# Shaping a minibinder for a bacterial hydrolase

A phenylalanine on a loop marks this site on a bacterial hydrolase, with a proline beside it and charged side chains nearby. The binder is a 69-residue miniprotein. All structures and effects on binding here are computed predictions, not measurements.

Target sequence: MVIAVDFDGTIVTHEYPNIGKEIPFAIDTLKRLQQSPDNLLVLWTVREGVELKEAVEFCRSRGLEFYAVNKNYPEESAEHPEPRKLKADLFIDDRNLGGLPDWGVIYRMIMNGKFFDPITNDIEPEYQLPKKKGLFKSLFG

Starting binder: MTERERIAEELRRLFLKYRYYPAIPEDDDAEVMENFEESVERNMADYVPDEEDRREIRRLLRRLKRLFQ

Backbone model:
Amino acid sequence: MVIAVDFDGTIVTHEYPNIGKEIPFAIDTLKRLQQSPDNLLVLWTVREGVELKEAVEFCRSRGLEFYAVNKNYPEESAEHPEPRKLKADLFIDDRNLGGLPDWGVIYRMIMNGKFFDPITNDIEPEYQLPKKKGLFKSLFG
Amino acid sequence: MTERERIAEELRRLFLKYRYYPAIPEDDDAEVMENFEESVERNMADYVPDEEDRREIRRLLRRLKRLFQ
Repeated sequence: MVIAVDFDGTIVTHEYPNIGKEIPFAIDTLKRLQQSPDNLLVLWTVREGVELKEAVEFCRSRGLEFYAVNKNYPEESAEHPEPRKLKADLFIDDRNLGGLPDWGVIYRMIMNGKFFDPITNDIEPEYQLPKKKGLFKSLFG
Repeated sequence: MTERERIAEELRRLFLKYRYYPAIPEDDDAEVMENFEESVERNMADYVPDEEDRREIRRLLRRLKRLFQ
């Protein structure tokens, strides 16, 4: 799954052009999601130039590197027209219609597969992962 | 209930006091546990203002980390 992630207000509190405080568990959650080879993280931010480089380095110094930054893939050429909309399967942004859930909730929603299946275009029914009873309890407790 | 599950439940209770719902590592590898501990230590003062709660969280994290070897 290709996951587009905003920076200001999503990974850190919104203090642009400065870097705000990390939103609790944001970087840890993104690193855990990235351990699955099926997930590719794309940073999608309004930051440019020096402010963008600072945001990327903030994440990198904490062990989080993105597959691509403001691009669909790292080799995407500036000579081609920029896409008007990023081609991600999922967008994590504090401006999403429901706001930004707690990062622990975000993790459980993604890892439990409850959002949607892009192949079948269905939201799958809730099902319990075998032998992960503690994680499931944590989500509902 | 395993020792790991008991520690995770206590951690969950402490984080819930401040309205946070992190996925506490359980059947994960040691790298996950290490990253989780680093994340908590890096920012805990910002979202857990009570010093006694911070001390208890650190104590529980040390106990939990030992179980991941």

Each mutant is compared with the parent sequence, meaning the best design so far.

## 1. p.Tyr47Phe

Would p.Tyr47Phe help or hurt the interaction? It is predicted to help, and is kept. Either ring, on the binder's second helix, rests against target Pro24 and Phe25, so the hydroxyl may be unhelpful in this arrangement.

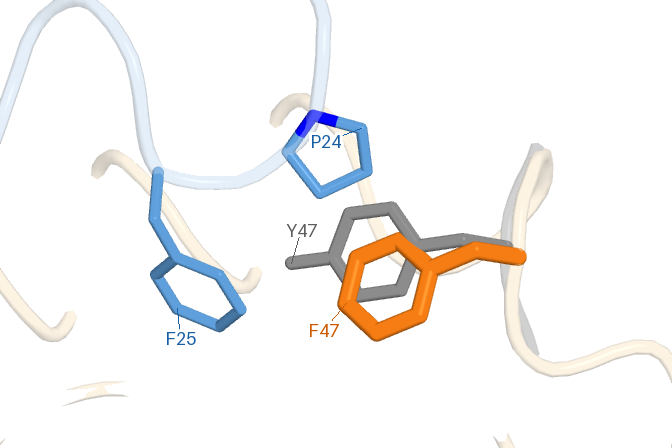
The p.Tyr47Phe edit, old side chain gray and new orange, with target Pro24 and Phe25 in blue. Each close-up shows one of several predicted models, with close polar atoms joined by dashes; the text counts only contacts that most of the models share.

## 2. p.Phe36Tyr

Imagine the parent sequence with only p.Phe36Tyr. How would its affinity compare? Predicted affinity is far lower, with no reliable pose. Binder Phe36 lies against target Phe25, where an added hydroxyl may lack room or a partner.

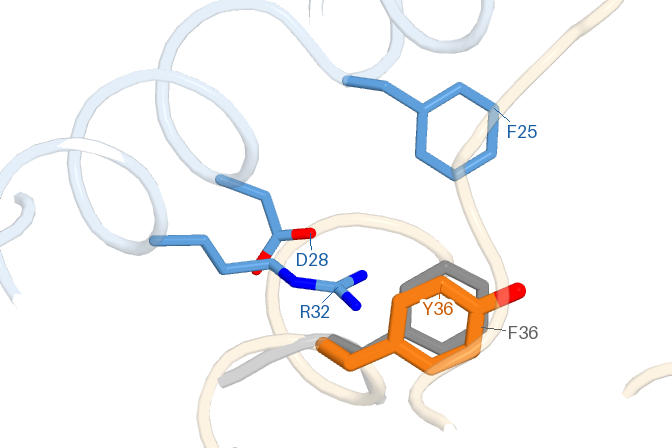
The p.Phe36Tyr edit on the earlier pose, with target Phe25, Asp28 and Arg32.

## 3. p.Asn43Asp, p.Asp46Glu, p.Phe47Asp

Does the mutant with p.Asn43Asp, p.Asp46Glu and p.Phe47Asp lose affinity? Yes, the predicted loss is large, and its placement is uncertain. In the parent sequence, Asn43 hydrogen-bonds to target Glu22, Asp46 pairs with target Lys21, and Phe47 covers target Pro24 and Phe25. Charge repulsion and the missing ring could both contribute.

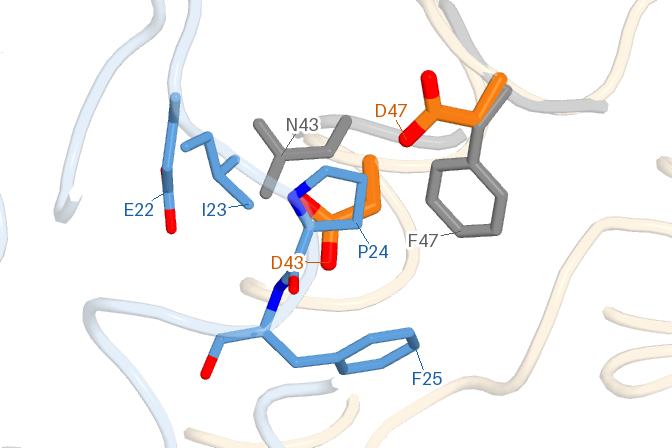
The p.Phe47Asp and p.Asn43Asp edits on the earlier pose, with target Glu22 through Phe25.

## 4. p.Phe47Leu

Would p.Phe47Leu help or hurt? It is predicted to hurt badly, leaving no dependable pose. Leucine is hydrophobic too, but may cover target Pro24 and Phe25 less well than a flat ring.

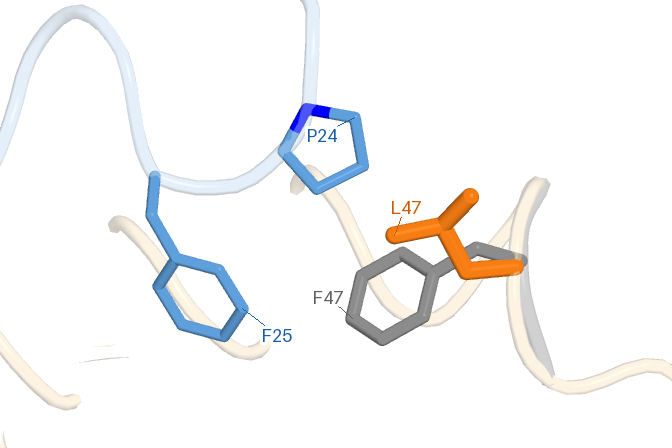
The p.Phe47Leu edit on the earlier pose, with target Pro24 and Phe25.

## 5. p.Pro25Gln

How would affinity compare with p.Pro25Gln alone? Computed affinity is far lower, and the pose is unresolved. Binder Pro25 only grazes target Arg32, so contacts explain little; proline's rigidity may hold the binder loop in shape.

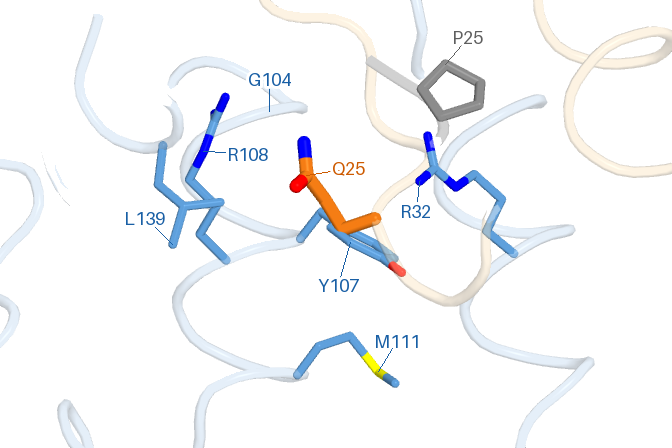
The p.Pro25Gln edit on the earlier pose, with target Arg32, Tyr107 and Arg108.

## 6. p.Ala23Gln

Does the p.Ala23Gln mutant lose affinity? No, predicted affinity is preserved. In the binder loop, glutamine retains alanine's backbone hydrogen bond to target Arg32 and contact with target Tyr107. It also leans on that arginine and hydrogen-bonds to target Arg108, without evident benefit. Alanine stays.

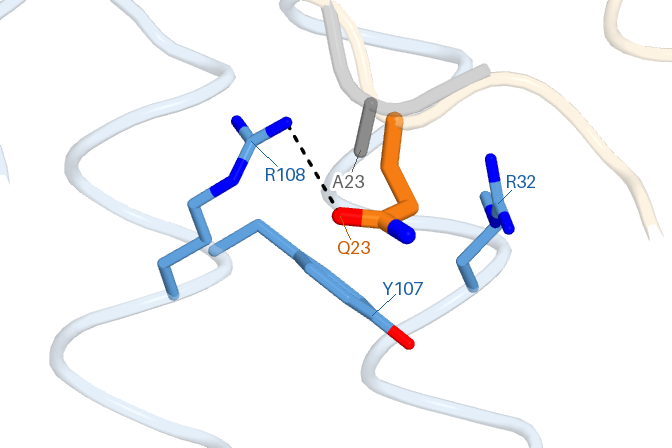
The p.Ala23Gln edit with target Arg32, Tyr107 and Arg108.

## 7. p.Tyr20Ile, p.Asp46Asn, p.Phe47Tyr

Would p.Tyr20Ile, p.Asp46Asn and p.Phe47Tyr together help or hurt? Neither, really, in the prediction, so none is kept. Binder Ile20 still meets target Pro24 and Phe25, Asn46 gives up the salt bridge to target Lys21, and Tyr47 trades contact with target Phe25 for a hydrogen bond to target Glu22's backbone. Gains and losses may cancel.

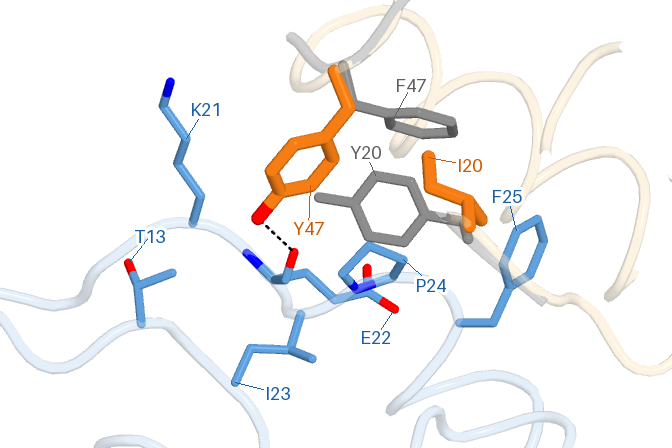
The p.Phe47Tyr and p.Tyr20Ile edits, old binder laid onto the new pose, with target Lys21 through Phe25.

## 8. p.Asn35Trp

Suppose only p.Asn35Trp is made. How would affinity compare? It is expected to be far lower, with no trustworthy pose. Binder Asn35 hydrogen-bonds to target Lys31; tryptophan cannot accept that bond and may be too bulky here.

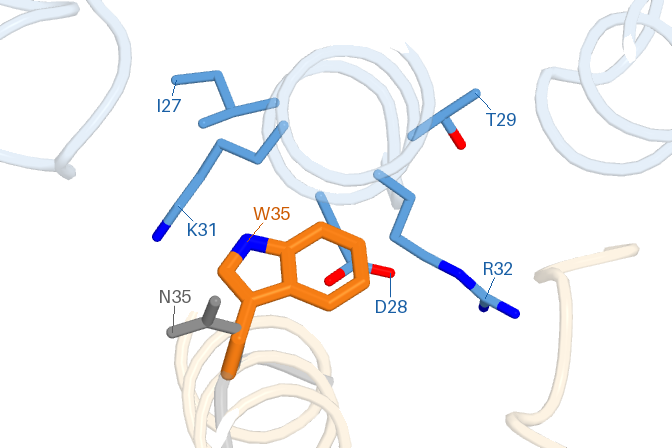
The p.Asn35Trp edit on the earlier pose, with target Asp28, Lys31 and Arg32.

## 9. p.Phe36Asn

Does the p.Phe36Asn mutant lose affinity? Yes, predicted affinity falls steeply, and no clear pose emerges. Small, polar asparagine probably cannot replace a ring against target Phe25. Together with the tyrosine result, this suggests a snug, nonpolar spot.

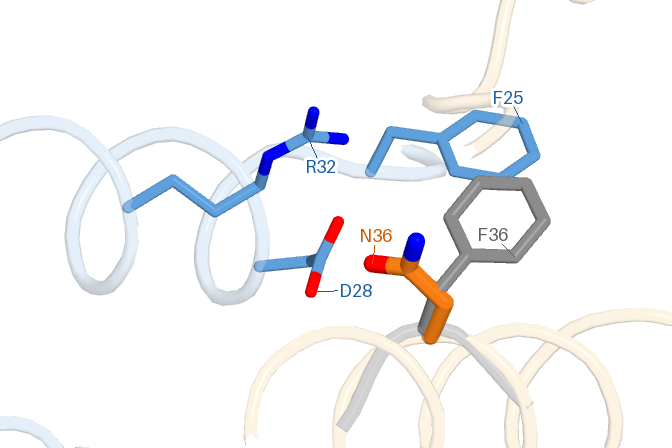
The p.Phe36Asn edit on the earlier pose, with target Phe25, Asp28 and Arg32.

## 10. p.Arg19Gly, p.Tyr20Met, p.Val40Ala

Would p.Arg19Gly, p.Tyr20Met and p.Val40Ala together help or hurt? They are predicted to help, and all enter the parent sequence. Their partners are unchanged: Gly19 brushes target Asp102, Met20 covers target Pro24 and Phe25, and Ala40 meets that same phenylalanine.

Nearby, the binder loop exchanges backbone hydrogen bonds to target Asp102 and Arg108 for one between its Tyr21 and target Gly104. Binder Glu26 gains a salt bridge to target Arg108, and binder Ser39 reaches target Phe25. Smaller or more flexible residues may let the binder settle differently, but no single edit can be credited.

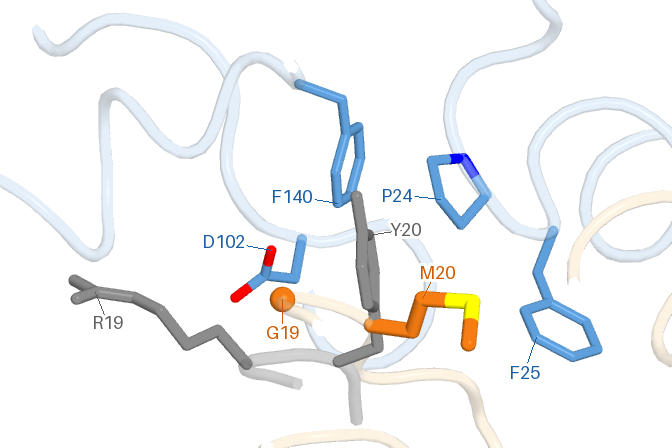
The p.Tyr20Met and p.Arg19Gly edits with target Pro24, Phe25 and Asp102.

## 11. p.Tyr21Phe, p.Arg42Phe, p.Phe47Trp

Imagine combining p.Tyr21Phe, p.Arg42Phe and p.Phe47Trp. How would affinity compare? Modelled affinity is far lower, and the binder shifts. Position 21 moves from target Asp102 to Asp28, position 42 from target Glu22 to Asp102, and position 47 from target Pro24 to Arg32 and Tyr107. Losing binder Arg42's salt bridge may contribute, though the edits cannot be separated.

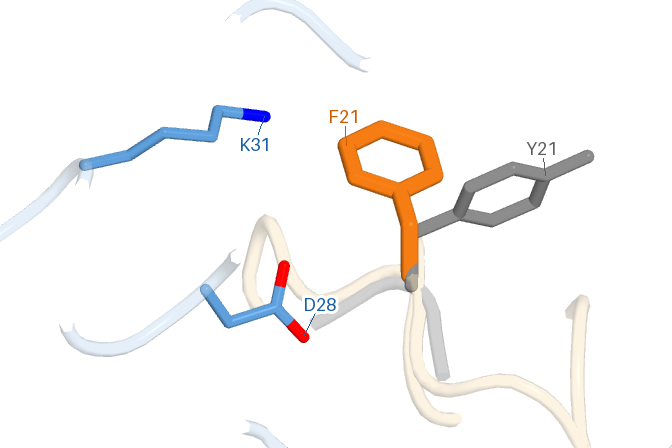
The p.Tyr21Phe edit, old binder laid onto the new pose, with target Asp28 and Lys31.

## 12. p.Tyr21Thr

Does the p.Tyr21Thr mutant lose affinity? Yes, predicted affinity drops. Threonine hydrogen-bonds to target Asp102 but lacks tyrosine's contact with target Val105 and backbone bond to target Gly104. The larger ring may help seat the binder loop.

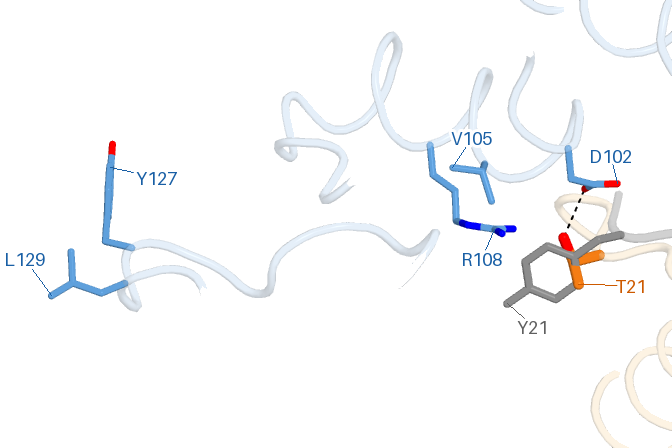
The p.Tyr21Thr edit with target Asp102, Val105 and Arg108.

## 13. p.Ile24Val

Would p.Ile24Val help or hurt? It is predicted to hurt greatly. Binder Ile24 only skims target Arg32, valine makes no lasting contact, and binder Glu26 loses its bridge to target Arg108. These changes hardly explain so large a drop; isoleucine may support the loop internally.

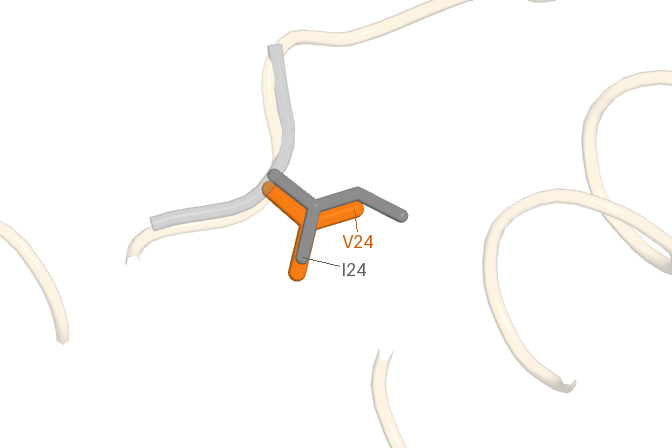
The p.Ile24Val edit, with no target residue near enough to draw.

## 14. p.Phe47Tyr

Picture the parent sequence with only p.Phe47Tyr. How would affinity compare? Predicted affinity is higher, and tyrosine is kept. The ring still meets target Lys21 and Pro24, and now touches target Glu22 and hydrogen-bonds to its backbone. The gain comes despite losing binder Glu26's salt bridge. This reverses the first edit, suggesting that the changes at 19, 20 and 40 give the hydroxyl a better setting.

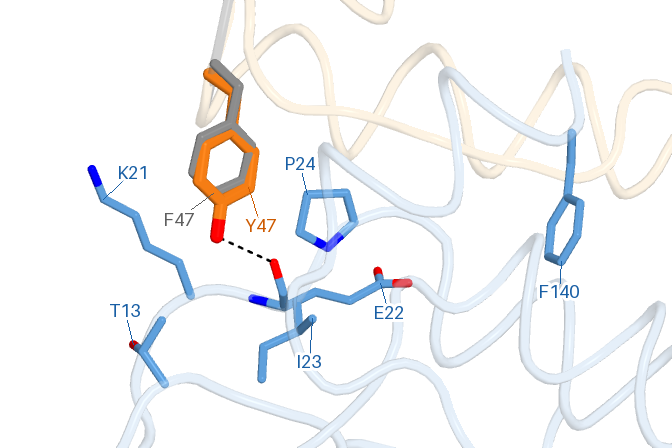
The p.Phe47Tyr edit with target Lys21, Glu22 and Pro24.

## 15. p.Tyr47Trp

Does the p.Tyr47Trp mutant lose affinity? No, computed affinity is about the same. Tryptophan, another aromatic hydrogen-bond donor, keeps the bond to target Glu22's backbone and extends to target Thr13. Tyrosine stays.

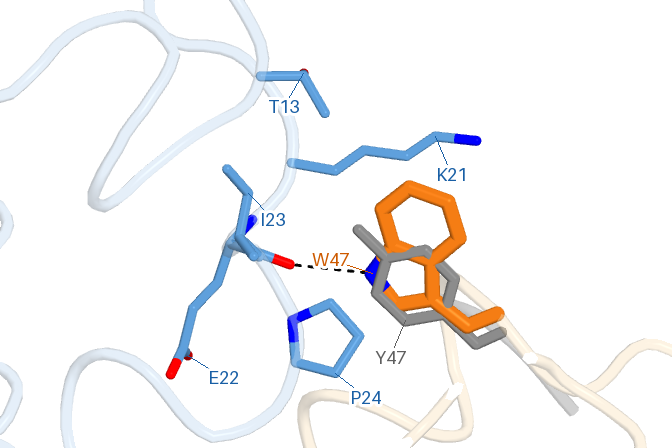
The p.Tyr47Trp edit with target Thr13, Lys21, Glu22 and Pro24.

## 16. p.Tyr47Arg

Would p.Tyr47Arg help or hurt? It is predicted to hurt. Arginine keeps the backbone bond and touches target Pro24, but no longer packs against target Lys21 or Glu22, and binder Asn43 loses its bond to that glutamate. A donor without a ring seems insufficient.

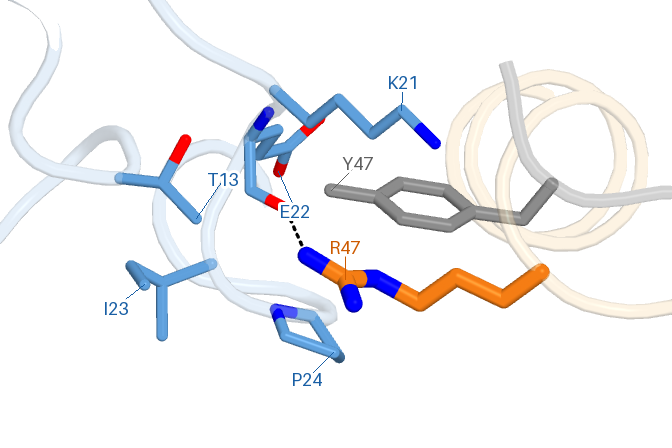
The p.Tyr47Arg edit with target Lys21, Glu22 and Pro24.

## 17. p.Phe36Ala, p.Arg42Val, p.Asn43His

How would affinity compare with p.Phe36Ala, p.Arg42Val and p.Asn43His together? It is predicted to be far lower, in a different pose. Binder position 36 leaves target Phe25 for Pro24, while 42 and 43 abandon target Glu22 and lie near target Tyr107. Removing a ring and two polar anchors together probably unseats the helix.

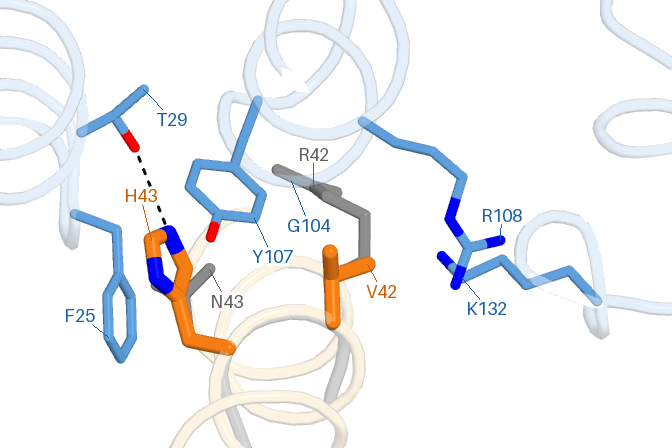
The p.Asn43His and p.Arg42Val edits, old binder laid onto the new pose, with target Phe25, Thr29 and Tyr107.

## What does this target want?

Mutant 14 is the best overall, with far better predicted binding than the start. It differs only by p.Arg19Gly, p.Tyr20Met and p.Val40Ala, since position 47 returns to tyrosine.

Final binder: MTERERIAEELRRLFLKYGMYPAIPEDDDAEVMENFEESAERNMADYVPDEEDRREIRRLLRRLKRLFQ

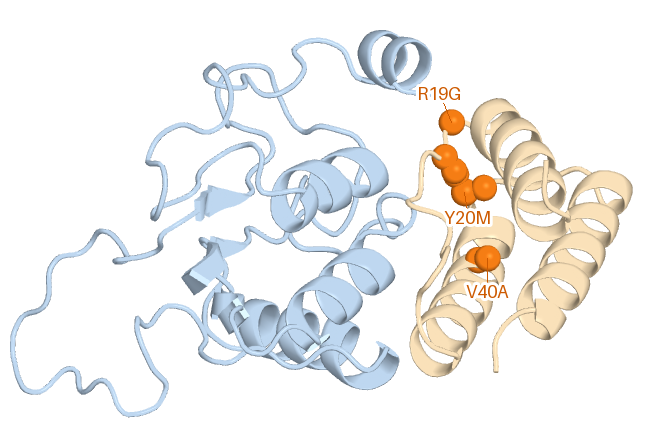
The final complex, target pale blue and binder pale orange, with side chains that differ from the start as orange spheres.

The predictions favor a largely nonpolar cradle around target Phe25, formed by binder Phe15, Met20, Pro22, Phe36, Ser39 and Ala40, with phenylalanine preferred at 36. Beside target Pro24, they favor an aromatic residue at binder position 47, in the final setting one that can donate a hydrogen bond. Binder Tyr21 covers target Asp102, and polar contacts line the edges: binder Arg42 and Asn43 with target Glu22, and binder Asp28 with target Arg32.

They disfavor polar groups at binder position 36, tryptophan at 35, threonine at 21 and nonaromatic residues at 47. They also favor leaving binder Ile24 and Pro25 alone, however little those residues touch the target.